The starting design is a three-helix minibinder of 68 residues, modelled against a ubiquitin-like domain-containing protein from Gemmatimonadota. The structures here are computed, and every verdict on binding comes from a calculated interface score, with no experiment behind it.

Target sequence: MSAPFTTQLRARRDTIRLGMHDEPTITIRVEMPAVWDVVRLEAPPADTVETVKTRALEALYPQARYHEDFVMKLAGWEILNEHESLAAAGVKDGAILLLMHRRRRPLR

Starting binder sequence: SSLEELMIKLRELVEQLEDIDSEEADNMIEVVFEKIHELRDMSDKEAAKALKKIIKEVEKFLKKVLGQ

Helices 1 and 2 make most of the contacts. Binder M7, L10, V14, V32, F33 and I36 gather around target W36, while the start of helix 1 lies against target F5. Binder I29 and E30 reach the strands carrying target I96 and L98, and binder D21 and D26 both form salt bridges with target K73. Each candidate is built from the incumbent, the best design so far, and compared with it. Replacements always refer to the binder.

## Candidate 1: I29V and M42L

I29V with M42L is level with the incumbent by the score, and neither is kept. In helix 2, the shorter valine still touches target P33 but no longer reaches L98. Loop position 42 hydrogen-bonds to target R10 through its backbone, which leucine does just as methionine does.

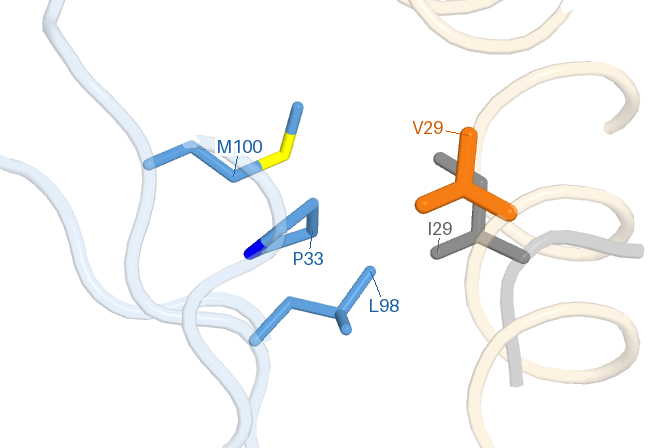
I29V beside target P33, L98 and M100, with the old side chain gray, the new one orange and target residues blue. Dashes in these pictures mark polar contacts in a single prediction; the text follows the consensus of the predictions, so the two can differ.

## Candidate 2: E23R

E23R is superior by the score and becomes the incumbent. The glutamate in helix 2 only grazes the target loop of A75, G76 and W77, whereas arginine settles against G76 and W77. Its long chain and flat, cationic tip plausibly suit a tryptophan neighbour. Binder D19 also gains a salt bridge to target R103.

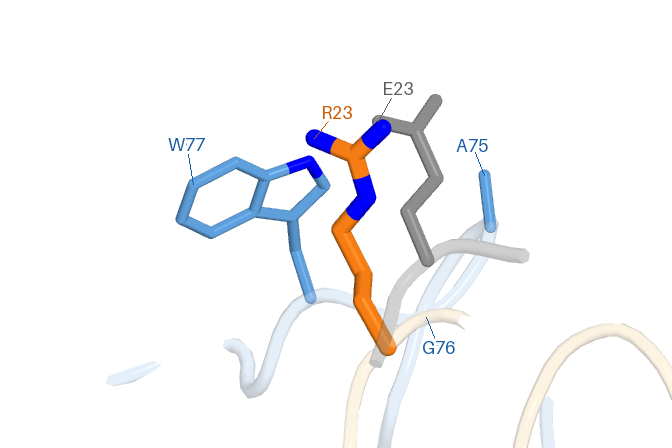
E23R with target A75, G76 and W77.

## Candidate 3: E18F and M42A

Together, E18F and M42A are inferior by the score. In helix 1, E18 touches target P33 and M100 and holds R103 by a salt bridge and a backbone hydrogen bond. Phenylalanine retains only M100, and binder D19 loses its bridge too. Since A42 keeps its backbone bond, the ring at 18 is the likelier cause.

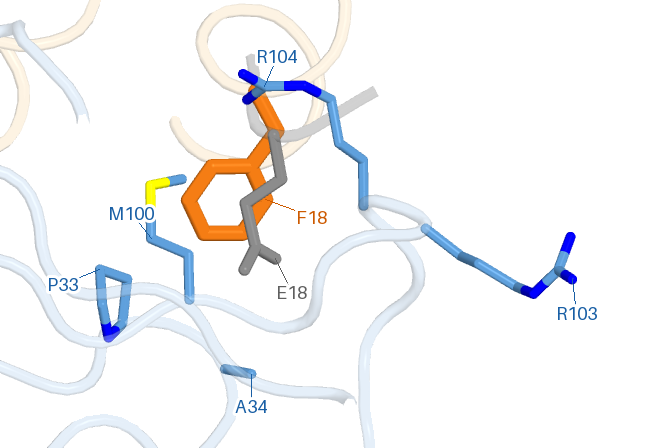
E18F with target P33, A34, M100 and R103.

## Candidate 4: I8L, E18R and A47N

The combination of I8L, E18R and A47N also proves inferior by the score. R18 lies against target P33, A34 and M100, but puts a positive charge where glutamate pairs with target R103. Positions 8 and 47 have little contact before or after. Helix 1 also loses contacts with target P4, T6 and A34, so the cause is hard to assign.

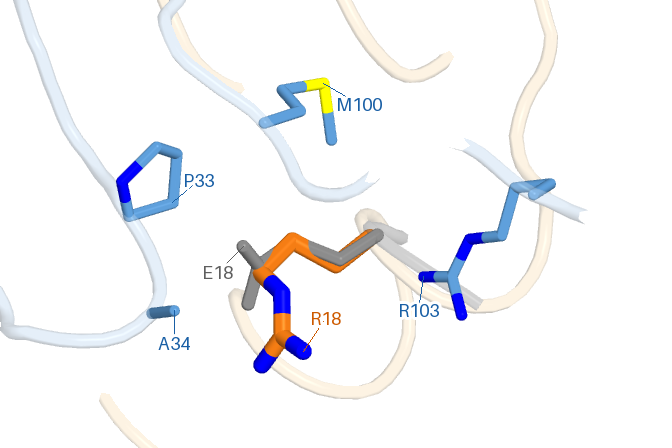
E18R with target P33, A34, M100 and R103.

## Candidate 5: E4Q, F33W and R40E

By the score, E4Q, F33W and R40E make an inferior set. Q4 drops the hydrogen bond to the backbone of target F5. The larger W33 reaches target D37 and V38 but leaves P33. E40 removes a like-charge encounter with target R12, yet any benefit is apparently outweighed, perhaps because helix 1 loses several contacts.

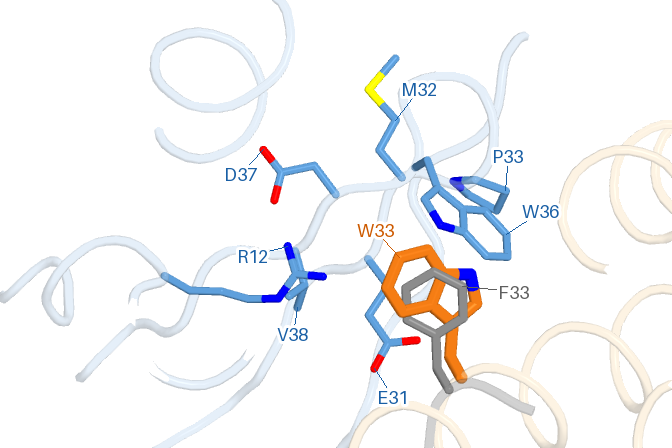
F33W with target E31, P33, W36, D37 and V38.

## Candidate 6: R23F

On its own, R23F is inferior by the score. Phenylalanine touches target G76 and W77 just as arginine does, so the contacts do not explain the drop. Arginine's charge or flexibility may matter here.

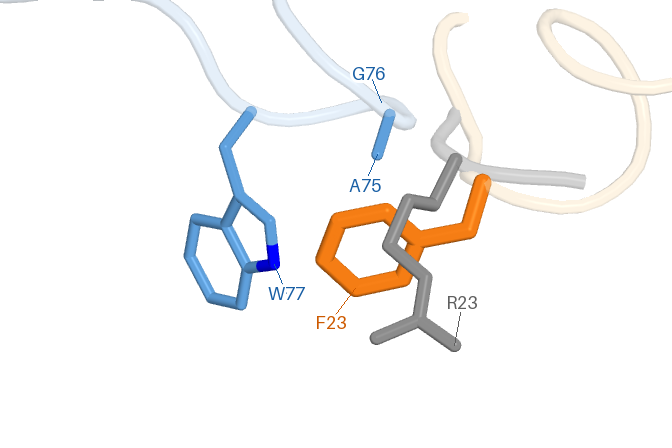
R23F with target A75, G76 and W77.

## Candidate 7: D19T

D19T scores as inferior to the incumbent. The aspartate at the end of helix 1 forms a salt bridge with target R103, while neutral threonine finds no stable partner. The bridge from binder D21 to target K73 also disappears, suggesting that this corner of the interface loosens.

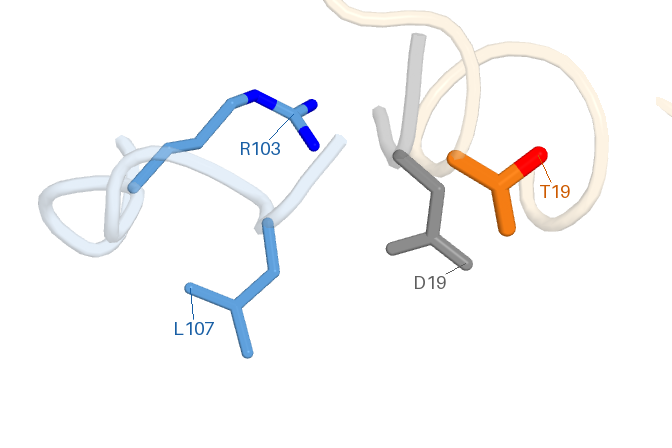
D19T with target R103 and L107.

## Candidate 8: R23F and E30Y

Pairing R23F with E30Y gives an inferior result by the score. In helix 2, tyrosine extends the contact at position 30 from target I96 to L98 as well. F23 again meets target G76 and W77, and since it already costs something alone, tyrosine's own effect remains unclear.

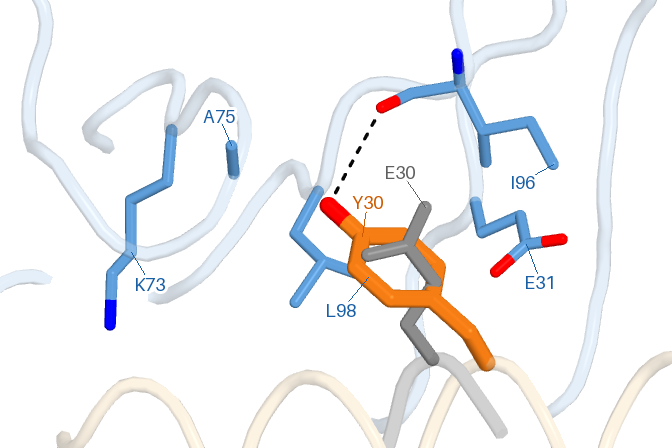
E30Y with target K73, A75, I96 and L98.

## Candidate 9: E18I and E30I

E18I plus E30I is superior by the score, and both carry forward. I18 keeps target P33 and M100 while giving up the bonds to R103. I30 covers target I96 and L98, where glutamate meets only I96. Both replace a charge with a branched hydrocarbon against nonpolar surface, which probably makes burial cheaper, though their shares cannot be separated.

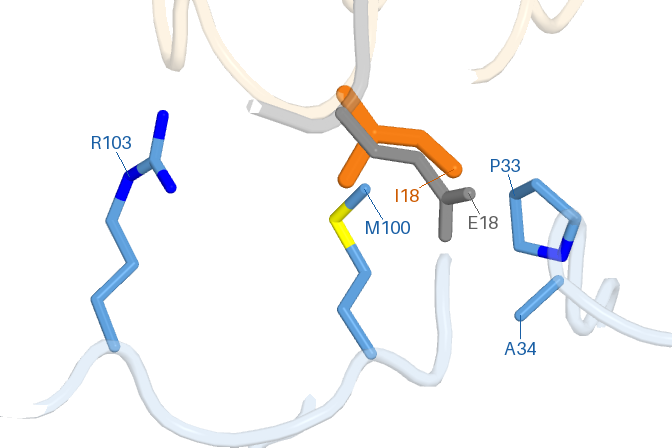
E18I with target P33, A34, M100 and R103.

## Candidate 10: I8Q, D19E and N27F

The score rates I8Q, D19E and N27F superior, making this the new incumbent. Position 8 in helix 1 and position 27 in helix 2 have no steady target contact before or after. E19 keeps the negative charge but, in this model, loses aspartate's bonds to target R103. The contacts leave the gain unexplained.

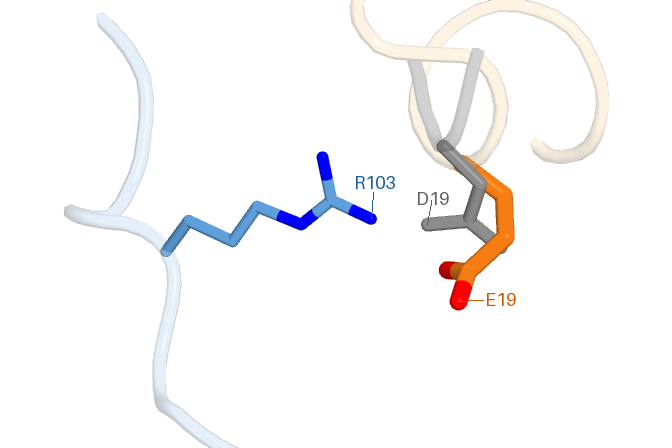
D19E with target R103.

## Candidate 11: L10I and I29E

L10I with I29E is far inferior by the score. I10 still touches target W36, although binder M7 loses that contact. I29 rests against target P33, whereas glutamate only skims E31, P33, L98 and M100. A carboxylate beside nonpolar residues and another acid is the likely problem, which fits the earlier tolerance of valine.

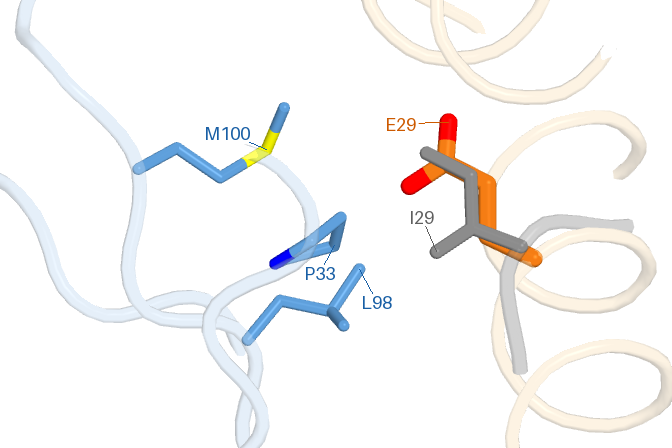
I29E with target P33, L98 and M100.

## Candidate 12: R11E, R23I and L39V

With R11E, R23I and L39V, the design is inferior by the score. E11 keeps target W36, I23 adds W77 to the contact with G76, and V39 picks up L9. Those contacts do not account for the loss, but removing two positive charges might.

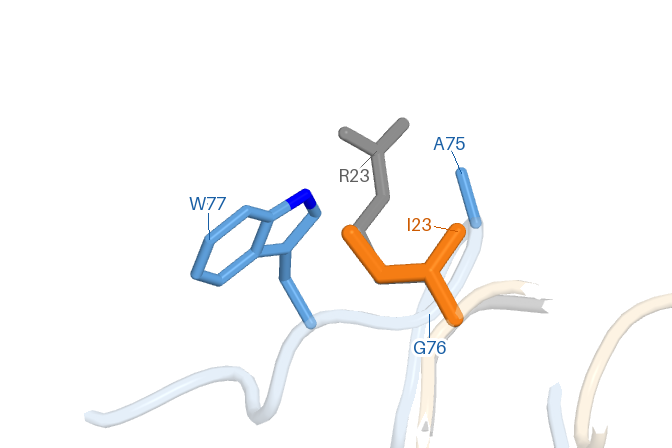
R23I with target A75, G76 and W77.

## Candidate 13: R11V and F33N

R11V and F33N together come out far inferior by the score. F33 spans target E31, P33, W36 and D37 from the middle of helix 2, and small, polar asparagine keeps only E31. V11 retains target W36 and adds F5. Losing the central ring probably explains much of the damage, although position 11 may contribute.

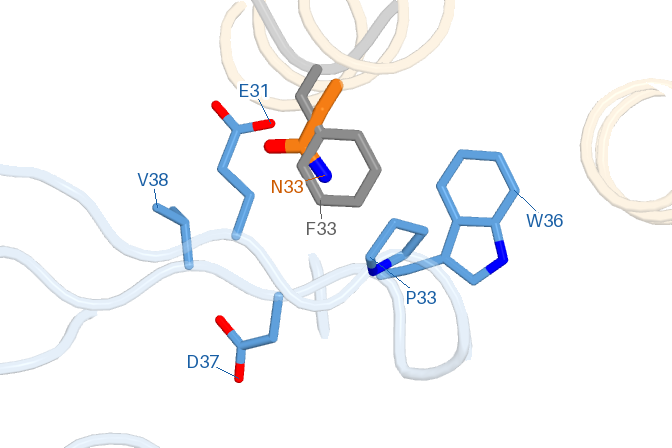
F33N with target E31, P33, W36 and D37.

## Candidate 14: E4I and M7L

E4I with M7L roughly ties by the score, so the incumbent stays. I4 gives up the hydrogen bond and contact with target F5 and merely brushes A3. L7 keeps target F5 but not W36. These contacts at the start of helix 1 seem to have some slack.

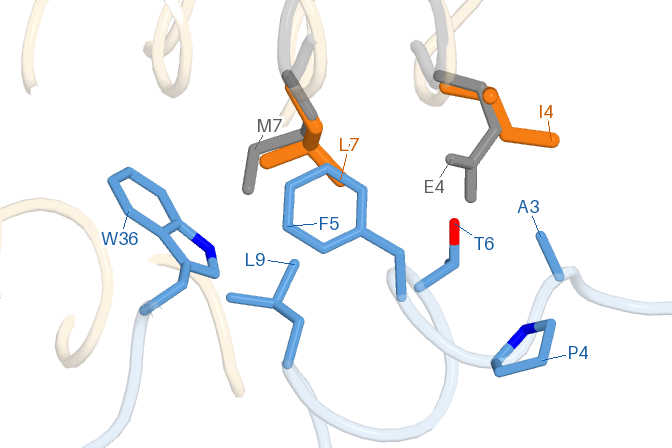
M7L and E4I with target A3, F5, T6 and W36.

## Candidate 15: D21I

The single replacement D21I is inferior by the score. From the loop between helices 1 and 2, aspartate bridges both target K73 and R103, while isoleucine holds neither. With nothing else changed, this is good evidence that the model favors an acid between those basic residues.

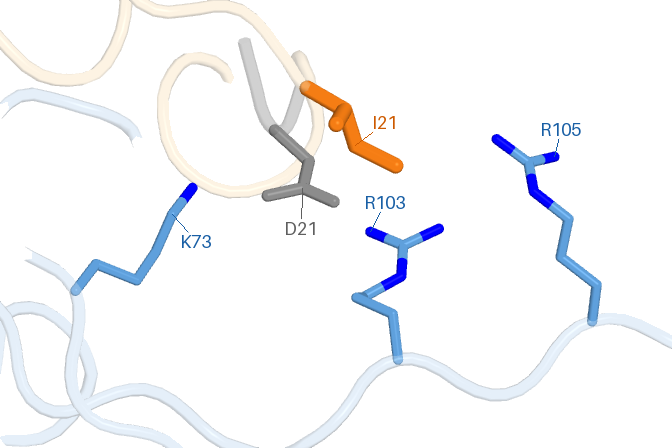
D21I with target K73, R103 and R105.

## Candidate 16: D26W and R40Y

The score puts D26W with R40Y down as far inferior. W26, in helix 2, still touches target K73 and G76 but loses L98 and the salt bridge to K73, and binder R23 slips off G76. Y40 trades target R12 for L9 and R10. A bulky ring displacing a charge pair is a plausible cause, though neither replacement is tested alone.

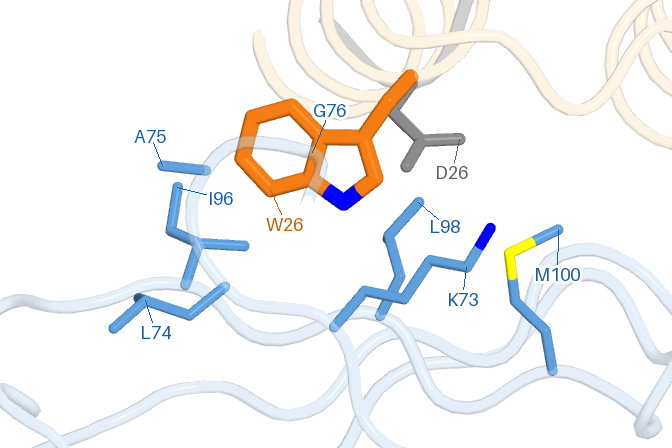
D26W with target K73, G76, I96 and L98.

## Candidate 17: E4P and H37E

E4P and H37E are jointly superior by the score and enter the incumbent. Proline, usually well tolerated in a helix's first turn, keeps contact with target F5 without the hydrogen bond. H37 has no steady partner, whereas E37 forms a salt bridge with target R12. Binder R40, M42 and D44 also gain contacts with target R10, T6 and P4, respectively, so the target's N-terminal stretch may be better seated.

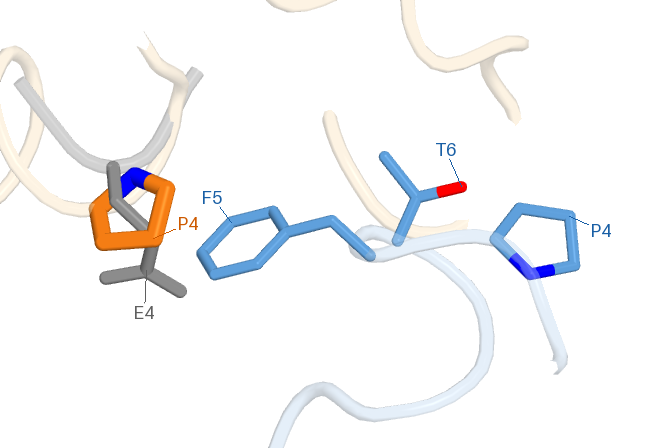
E4P with target P4, F5 and T6.

## Candidate 18: R11E

Taken alone, R11E is inferior by the score. Either side chain touches target W36, but with glutamate, binder M42 and D44 lose their hold on target P4, F5 and T6. The charge reversal may act indirectly, or arginine may simply suit the aromatic ring better.

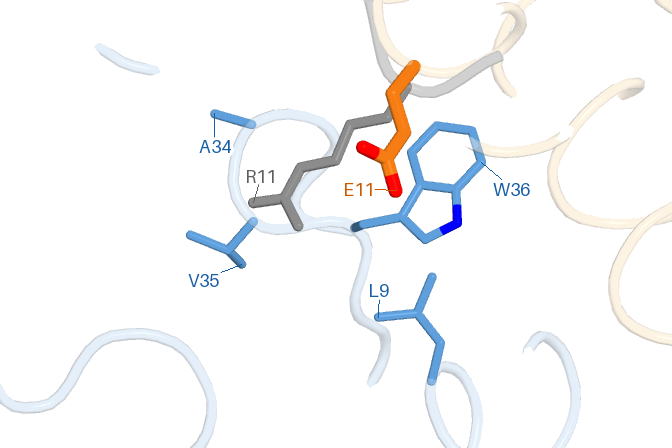
R11E with target L9, A34, V35 and W36.

## Candidate 19: P4Q and R23Y

P4Q combined with R23Y ranks as inferior by the score. Q4 leaves target F5 and only grazes target P4. Y23 meets target A75 instead of G76 and W77, and binder F27 loses A75. Both sites give up contacts, so either could be responsible.

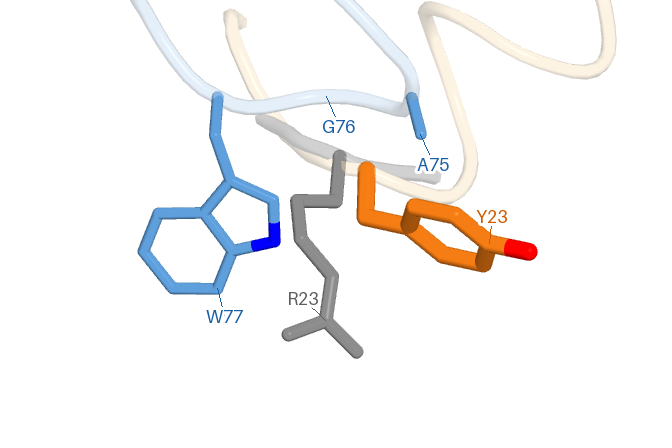
R23Y with target A75, G76 and W77.

## What the predictions favor

The best design is candidate 17, which carries E4P, I8Q, E18I, D19E, E23R, N27F, E30I and H37E. It is far superior to the start by the score, and its interface is predicted with confidence.

Final binder sequence: SSLPELMQKLRELVEQLIEIDSREADFMIIVVFEKIEELRDMSDKEAAKALKKIIKEVEKFLKKVLGQ

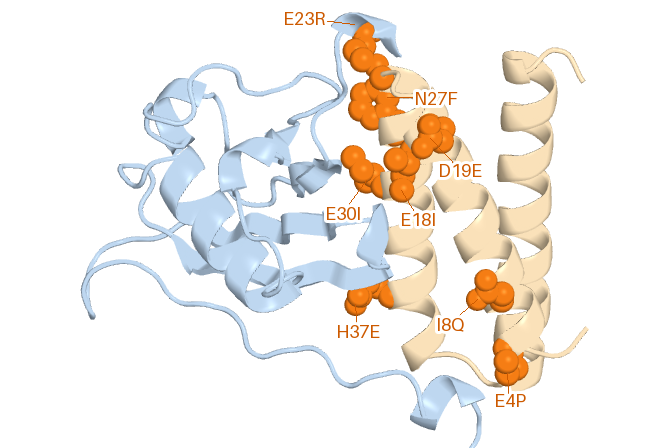
The final complex, with the target pale blue, the binder pale orange and side chains that differ from the start as orange spheres.

The predictions favor a nonpolar core around target W36 and P33, supplied by binder M7, L10, V14, I29, V32, F33 and I36. Isoleucines at 18 and 30 extend it over target M100, I96 and L98, and proline at 4 sits against target F5.

Around that core, they favor acids at binder 19, 21, 26 and 37, which in the final model face target R103, K73 and R12. Arginine is preferred at 23, beside target G76 and W77, and at 11, beside W36.

The clearest things to avoid are removing the acid at 19 or 21, reversing the charge at 11 and putting phenylalanine at 23. The largest predicted losses come with a charge at 29, a small polar residue at 33 or a bulky ring at 26, though each is seen only alongside another replacement.